# Fitting an antibody to an IS30-like helix-turn-helix protein

An arginine projects from a helix at the heart of this site, within reach of both the heavy and light chains of an antibody Fv. The target is a transposase IS30-like HTH domain-containing protein from Bacillota, possibly just one domain of it.

Target sequence: MARKYRFLSYEDRLKMESMLKNNMSVAAIAGELGMTRAAIYAELRKVGKAKDQKSYSADEAQKQLRR

Starting Fv: VH: QVQLQESGPGLVKPSETLSLTCTVSGGSISSGNYEWGWIRQPPGKGLEWIGSIYSRGSTNYNPSLKSRVTISVDTSKNQFSLKMNSMTAADTAVYYCARGQGVVVSTEDGDIYDTFIYWGQGTLVTVSS VL: QSALTQPPSVSGAPGQRVAISCTGSSAFITREMPIHWYQQLPRTAPKLLIYGNRNRLSGVPDRFSGSQSGTSASLVITGLQPEDEADYFCQSYDLTRNSNVFGTGTKVTVL

The two are predicted to dock like this:
């Protein structure tokens, strides 16, 4: 795969939070952020939100993951 | 109602490039955040995802096919297209276009699942000399 | 890399129960990567039946149900009807390959 890893910035997390609350799917969010579905699911899993996606909080994720 | 229709040649010679177009009606490619996919099915066999393009132009390809696949979107014509290089007999299949979208679970708060809900009727592409 | 394996065929008489398994060769069938099920009637495109392991799409009869446990999922058809004769495919997402993956397909025959 030619795609390079990039990390979610706080700005990315804010966009992700907004998109999840607006009922955007993980595939759509990945497309919008220029990331893979795997990267978005990894973020959700790291903060325990893989099964409760609309409760994802950019502030909490930033705090927990120290990025 | 969103409808998808494949168009393109039904016969391709070995080593040539397949070019297919999916025309979308009843909805706009640019108006949502959908996955616009190409899936193929060799006669009597299973489904293989080829790749997808999103409304904003980013792409995701099956790694097994990536080296010879290009998917593009033309929002002015409300179409998305597949090009596949270096066709062989193994590429003979029915080719489908499909729209992937999030579906919200009505009985479970908040979960959204990405699925291919709308499909074209499919077009048979035969690779033969 | 990994395929979703289904039995090639299952059969049953009208009114009977049939079950179709879908098994991954890796752990990519997880609670985060749910299984979806499609019905493909002869000479038609696939149609979504079940999404997110067990959720029926609007208009799908309740005799169709899905479940998932470990690296395996199951589609069950109770009260089998002649119109249920079709091919059935599971589908999930392979996080390692960043790819949509369809199962090998199961032909359901109504006797």
């Amino acid at each position: 795969m030619a795609r390079k890893y990039r990390f979610l910035s706080y700005e990315d997390r804010l966009k992700m939070e907004s998109m999840l609350k607006n009922n955007m799917s993980v595939a759509a969010i990945a497309g919008e952020l220029g990331m893979t579905r795997a990267a978005i699911y990894a973020e959700l899993r790291k903060v325990g939100k893989a099964k409760d996606q609309k409760s994802y909080s950019a502030d909490e994720a930033q705090k927990q993951l120290r990025r | 109602q969103v409808q998808l229709q494949e168009s393109g040649p039904g016969l391709v010679k070995p080593s040539e490039t397949l070019s297919l177009t999916c025309t979308v009606s009843g909805g706009s490619i640019s108006s949502g955040n959908y996955e616009w996919g190409w899936i193929r099915q060799p006669p009597g066999k299973g489904l293989e995802w080829i790749g997808s393009i999103y409304s904003r132009g980013s792409t995701n390809y099956n790694p097994s096919l990536k080296s010879r696949v290009t998917i593009s979107v033309d929002t002015s014509k409300n179409q998305f297209s597949l090009k596949m290089n270096s066709m062989t007999a193994a590429d003979t299949a029915v080719y489908y276009c499909a729209r992937g979208q999030g579906v919200v679970v009505s009985t479970e708060d908040g979960d959204i699942y990405d699925t291919f809900i709308y499909w074209g009727q499919g077009t048979l592409v035969t690779v033969s000399s | 890399q990994s395929a979703l394996t289904q039995p090639p065929s299952v059969s049953g008489a009208p009114g009977q129960r049939v079950a179709i398994s879908c098994t991954g060769s890796s752990a990519f069938i997880t609670r985060e990567m749910p299984i979806h099920w499609y019905q493909q009637l002869p000479r038609t495109a696939p149609k979504l039946l079940i999404y997110g392991n067990r959720n029926r799409l609007s208009g799908v009869p309740d005799r169709f149900s899905g479940s998932q446990s470990g690296t395996s999922a199951s589609l069950v058809i109770t009260g089998l009807q002649p119109e249920d004769e079709a091919d059935y495919f599971c589908q999930s997402y392979d996080l390692t390959r960043n790819s949509n993956v369809f199962g090998t397909g199961t032909k359901v025959t109504v006797l």

Nothing here is measured: the structures are models, and every effect on binding is inferred from how a structure predictor rates the interface. Residues are numbered sequentially along each chain, and those marked heavy or light belong to the antibody. The arginine is target R37. Each variant is built on the running best and compared with it.

## CDR-H3 and the light-chain edge

What happens with heavy E35L/G110Q/D114F? The variant scores far below the start and has no reliable pose. Heavy E35 and G110 only graze the target, but heavy D114 hydrogen-bonds to target S25 and the backbone of V26 and A27, where a helix begins. Phenylalanine cannot accept those bonds, a plausible cause, though the swaps are not separated.

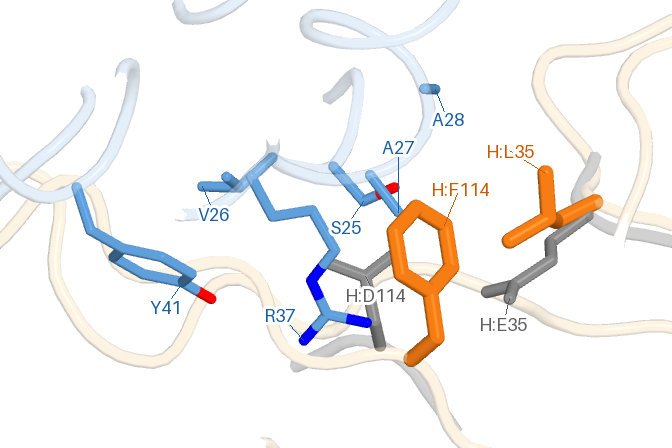
Heavy D114F and E35L, laid onto the earlier pose near target S25, V26, A27 and R37, with old side chains gray, new ones orange and target residues blue. Each close-up shows one of several predicted models, with close polar atoms joined by dashes; the text follows the consensus of the predictions, so the two can differ.

How does light R31D fare? Predicted affinity rises, and this becomes the running best. The arginine has no steady partner, while the aspartate brushes target K51. Heavy S106 and T107 also gain backbone hydrogen bonds to target K54, and heavy Y54 reaches target A28. Replacing a positive charge with a negative one probably suits this lysine-bearing stretch.

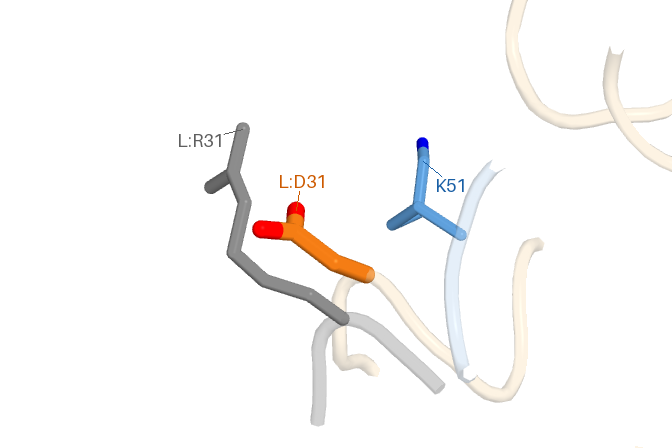
Light R31D and target K51.

What does light L95I do? It is a much poorer predicted binder. Leucine rests against target A38 and Y41, whereas isoleucine, which branches closer to the backbone, keeps only A38. Heavy D111 also loses its salt bridge to target K51, so the effect may extend beyond the swapped residue.

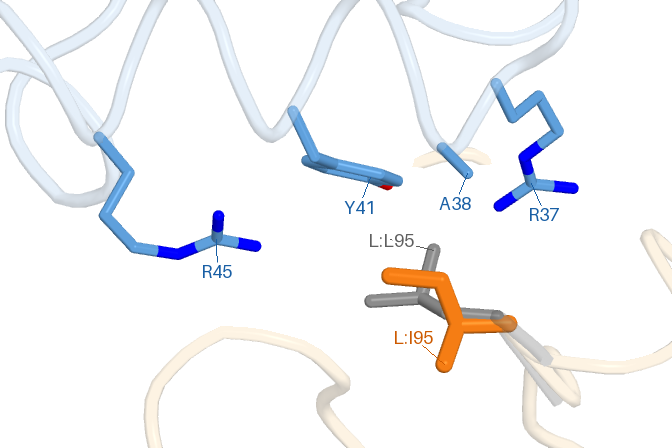
Light L95I with target R37, A38, Y41 and R45.

And heavy G102S/I112Q with light L95A? Predicted affinity falls sharply, and the model cannot place the antibody with confidence. Heavy G102 is at the fringe, but heavy I112 nestles among target L20, N23, M24, S25 and K54. Making it polar while shortening light L95 may weaken nonpolar packing on both chains.

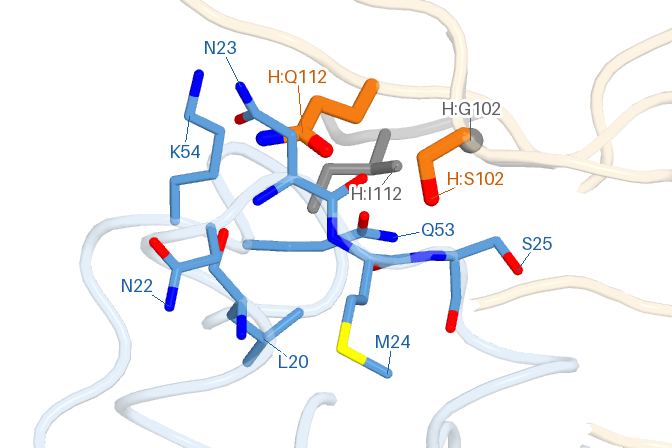
Heavy I112Q and G102S, laid onto the earlier pose near target L20, N23, M24, S25 and K54.

## The K51 loop and the CDR-H2 flank

Where does heavy S58R/D111N with light Y93F land? It scores above the running best and replaces it. Heavy S58 bonds to the backbone of target G31, while the longer arginine reaches that of G34 and M35. Heavy N111 gives up the salt bridge to target K51 but bonds along the backbone of K51, D52 and Q53, plausibly because an amide can donate as well as accept. Light F93 adds target Y41 to its contact with R37. The bonds from heavy S106 and T107 disappear, and no single swap can claim the gain.

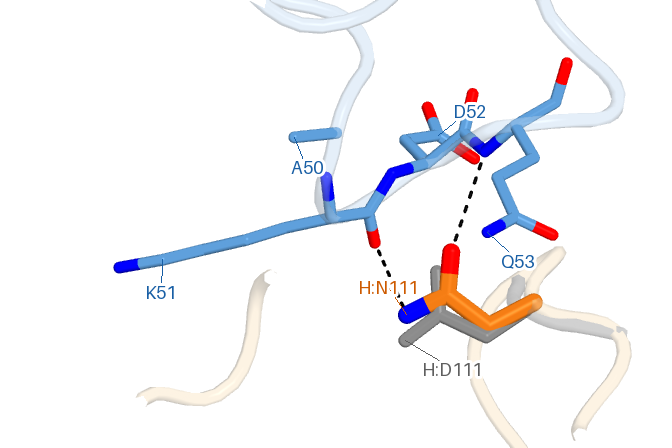
Heavy D111N with target A50, K51, D52 and Q53.

What of heavy R58W/N111Y with light F93S, at the same positions? Predicted affinity falls. Both new aromatic residues touch the target but lack their predecessors' hydrogen bonds to its backbone. Light S93 hardly reaches target R37, and heavy D114 loses its salt bridge to that arginine. Bulk seems a poor substitute for these polar bonds, though losing the light-chain ring may matter as much.

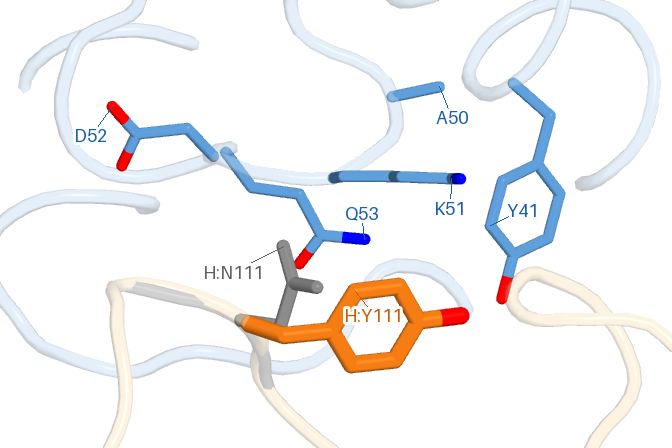
Heavy N111Y with target Y41, K51, D52 and Q53.

How does heavy N33I/G110R with light M33Y compare? It scores about level, so the running best stays. Heavy I33 extends its reach from target M24 to M19 and A28. Heavy R110 keeps the backbone pairing with target Q53 and K54 and adds a salt bridge to D52. Light Y33 lies against target Y41, as methionine does. Heavy N111 loses its bond to target K51, which may offset the additions.

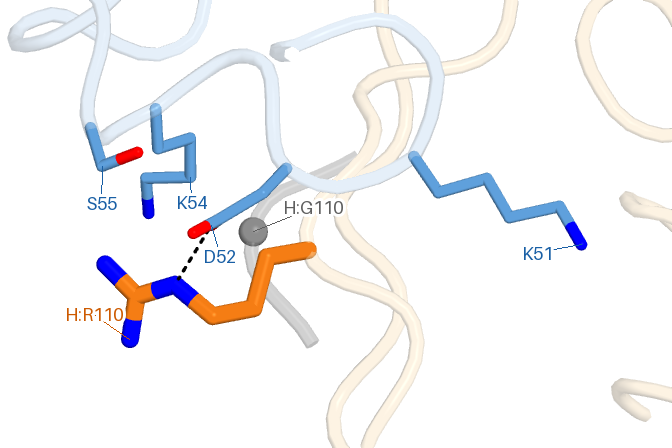
Heavy G110R with target K51, D52, K54 and S55.

What follows from heavy Y54S/R56M with light F93Q? This is a far poorer predicted binder. Heavy S54 no longer covers target A27, and heavy M56 cannot form the salt bridge to target E32. Light Q93 hydrogen-bonds to target R37 and Y41 instead of lying against them, and heavy D114 again loses R37. The new polar bonds apparently do not repay the combined losses.

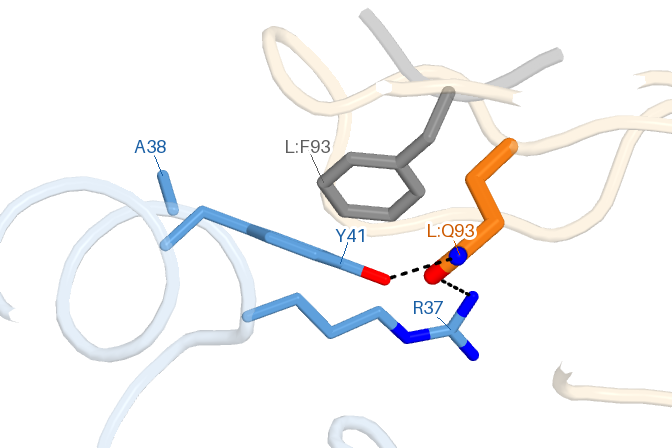
Light F93Q with target R37, A38 and Y41.

How about heavy G102W/G110F/N111H? The variant scores far below the running best, with no trustworthy pose. Heavy G102 skims target S25, while heavy G110 and N111 follow the target backbone from K51 to K54. Adding several rings may crowd CDR-H3 or alter its shape, although the tolerated heavy G110R suggests that position 110 can take a large side chain.

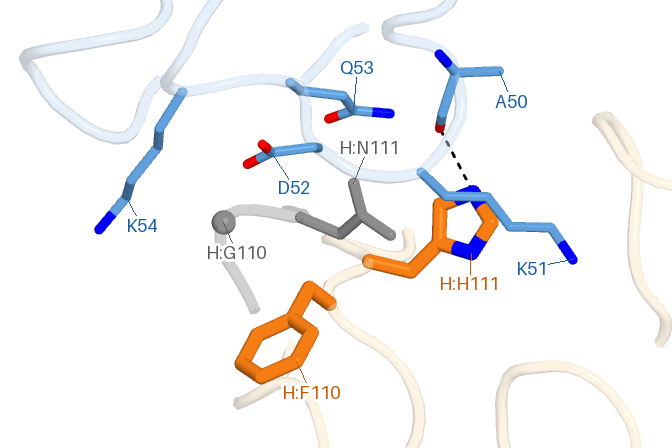
Heavy N111H and G110F with target K51, D52, Q53 and K54.

## Around heavy I112 and light F93

What comes of heavy I112F with light F93W/L95Y? Predicted affinity drops steeply, and no dependable pose emerges. Heavy I112 fills the patch around target M24, while light F93 and L95 cover the helix carrying target R37, A38 and Y41. Every swap enlarges a side chain already in contact, so overpacking is a reasonable guess.

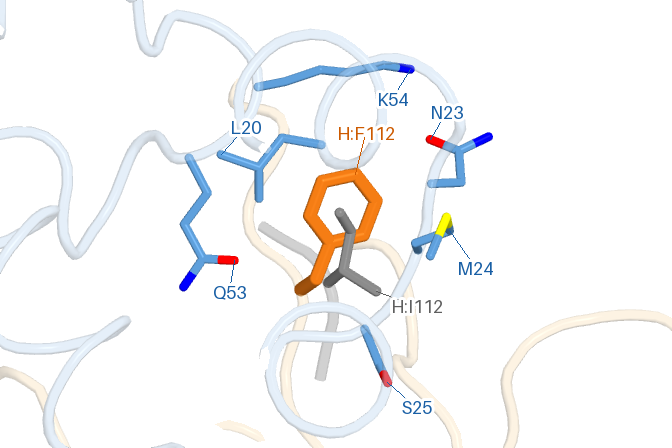
Heavy I112F with target L20, N23, M24, S25 and K54.

And heavy N33Y/I112V/D114S? It scores far lower. Heavy Y33 adds contact with target E32, but the shorter heavy V112 no longer reaches target L20. Heavy S114 loses both the hydrogen bonds to target S25, V26 and A27 and the salt bridge to R37. Serine is probably too short, and it lacks the charge that suits both an arginine and the start of a helix.

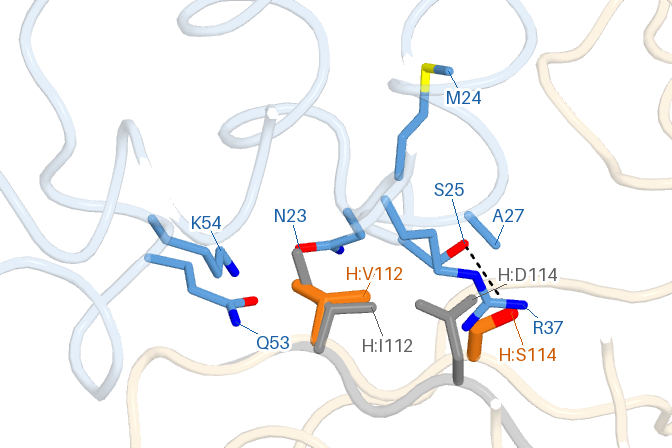
Heavy I112V and D114S with target M24, S25, A27 and R37.

What is the effect of heavy N111M with light F93K/N98H? The result is a much poorer predicted binder that the model cannot dock convincingly. The asparagines at heavy 111 and light 98 both bond to target backbone, the latter at R37 and A38. Methionine cannot reproduce such bonds, histidine has a different geometry, and light K93 would put a positive charge beside target R37. Any of these could contribute.

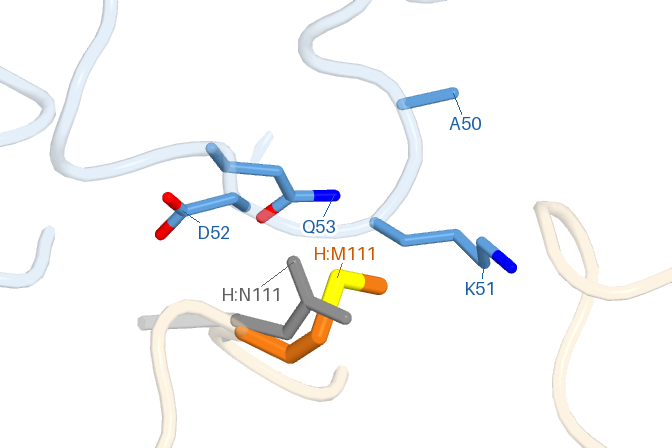
Heavy N111M with target A50, K51, D52 and Q53.

How does heavy N33D/G110Q/I112L perform? Predicted affinity falls a long way. Heavy D33 brings a like charge near target E32. Heavy Q110 loses the backbone pairing with target Q53 and K54, and heavy L112 loses target L20, Q53 and K54. Heavy N111 also slips from target K51 and D52 toward A50, suggesting that CDR-H3 has shifted along this stretch.

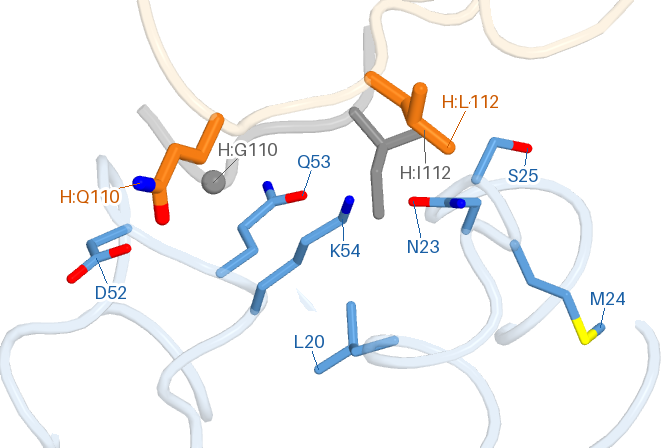
Heavy I112L and G110Q with target L20, M24, Q53 and K54.

## The light chain along the R37 helix

What about heavy R56N with light D31E/L95I? Predicted affinity is essentially unchanged, and the swaps are not kept. Heavy N56 trades the salt bridge with target E32 for a bond to the backbone of G31, so that bridge appears replaceable. Light E31 still meets target K51, and light I95 here retains both target A38 and Y41.

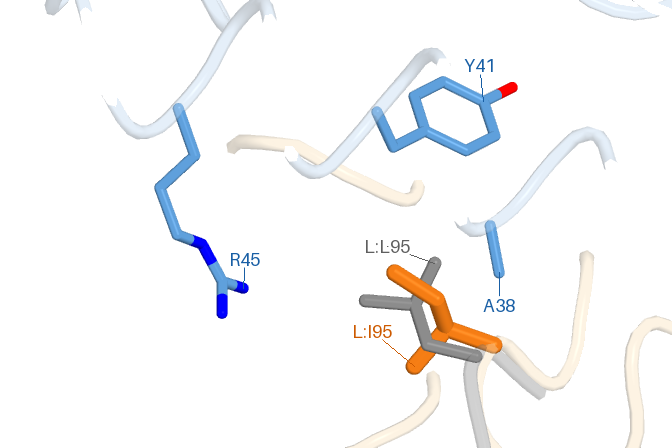
Light L95I with target A38, Y41 and R45.

What does light L95I do alone on the present running best? It scores about the same and is set aside. As in its first test, isoleucine keeps target A38 and loses Y41, while light N98 now loses its bond to the backbone of target R37. The contacts do not explain why the earlier penalty was so large, and the swap's effect may depend on the surrounding sequence.

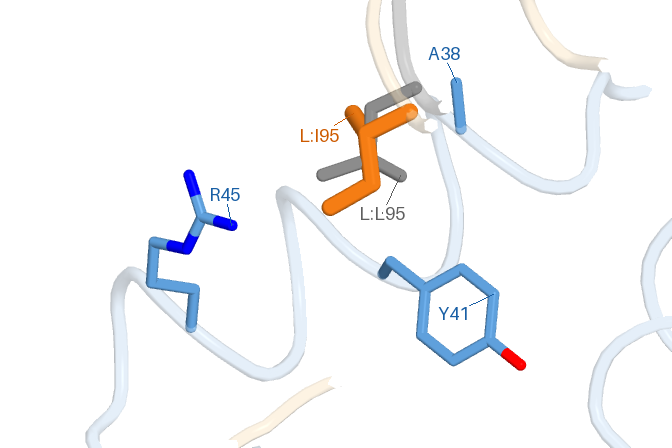
Light L95I alongside target A38, Y41 and R45.

How does light N100Q turn out? It scores far below the running best and leaves the pose uncertain. The asparagine hydrogen-bonds to target R37. Glutamine offers the same amide on a chain one carbon longer, so this isolated swap suggests that reach matters here.

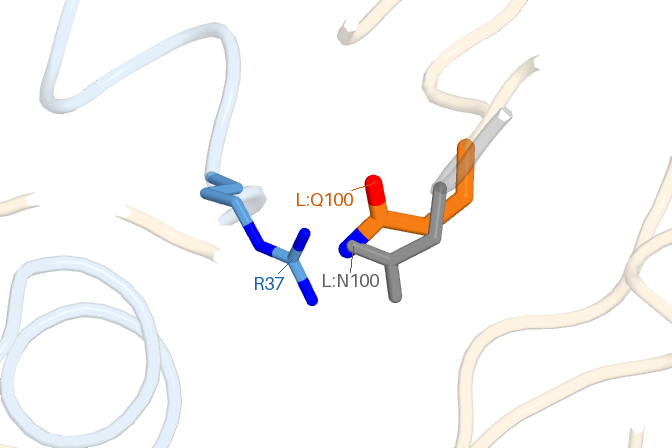
Light N100Q and target R37.

What happens with light E32D/P34Y/N100D? This is a better predicted binder and becomes the running best. Light D32 keeps the salt bridge to target R45 and now also lies against it. Light Y34 bonds to the backbone of target A50, where proline has no lasting contact. Light D100 turns the hydrogen bond with target R37 into a salt bridge without adding length. Each change is chemically sensible, but their shares are unknown.

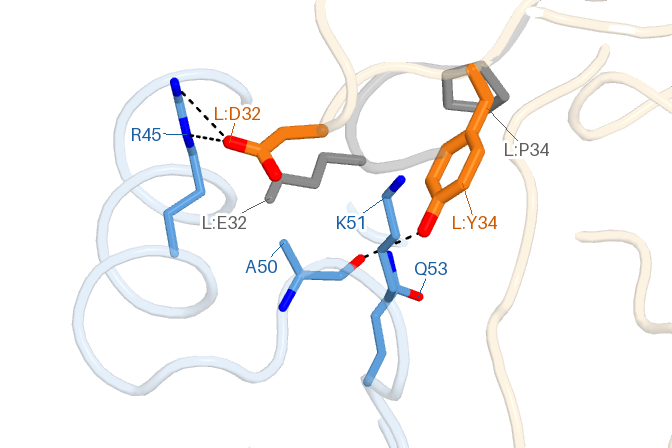
Light E32D and P34Y with target R45, A50, K51 and Q53.

And light F93L? Predicted affinity falls heavily. Leucine still touches target R37 and Y41 but loses A38. Heavy E35 also loses its salt bridge to target R37, and heavy D114 no longer packs against that arginine. A flat ring may hold the arginine where both chains can engage it, which would also fit the disturbances seen with serine and glutamine here.

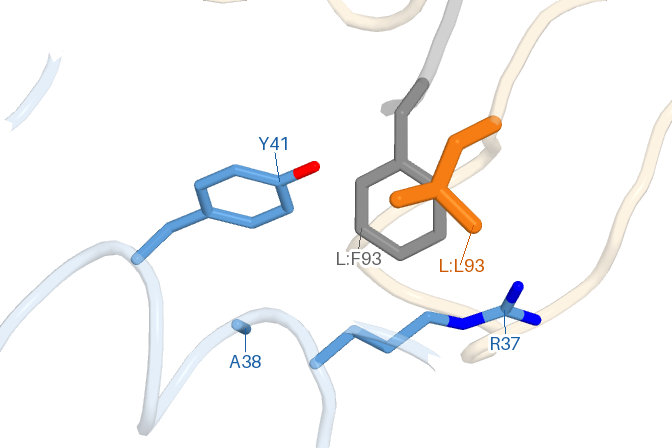
Light F93L with target R37, A38 and Y41.

## The assembled interface

The overall best carries heavy S58R/D111N and light R31D/E32D/P34Y/Y93F/N100D. It scores far above the start, and its modelled interface is moderately confident.

Final Fv: VH: QVQLQESGPGLVKPSETLSLTCTVSGGSISSGNYEWGWIRQPPGKGLEWIGSIYSRGRTNYNPSLKSRVTISVDTSKNQFSLKMNSMTAADTAVYYCARGQGVVVSTEDGNIYDTFIYWGQGTLVTVSS VL: QSALTQPPSVSGAPGQRVAISCTGSSAFITDDMYIHWYQQLPRTAPKLLIYGNRNRLSGVPDRFSGSQSGTSASLVITGLQPEDEADYFCQSFDLTRNSDVFGTGTKVTVL

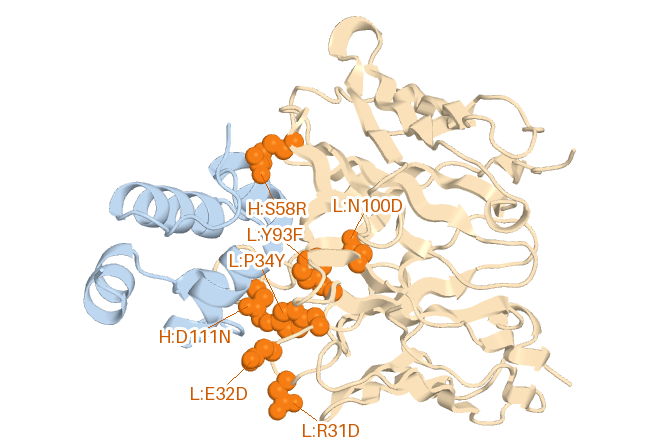
The final complex, with the target pale blue, the antibody pale orange and side chains that differ from the start as orange spheres.

## What this target wants

The predictions favor surrounding target R37 with acids at heavy 35, heavy 114 and light 100, beside a phenylalanine at light 93. Heavy D114 also caps the helix that follows target S25. Light L95 covers target A38 and Y41, and light N98 bonds to the backbone of the same helix.

Elsewhere they favor isoleucine at heavy 112 against the patch around target M24, and asparagine at heavy 111 along the backbone from K51 to Q53. Acids at light 31 and 32 suit target K51 and R45. Arginine at heavy 58 and tyrosine at light 34 reach exposed target backbone, though both arrive with other swaps.

Single swaps argue against an arginine at light 31, glutamine at light 100 and leucine at light 93, and isoleucine at light 95 brings no gain. Grouped swaps warn, less specifically, against replacing heavy I112 or D114, crowding CDR-H3 with rings, and placing like charges beside target R37 or E32.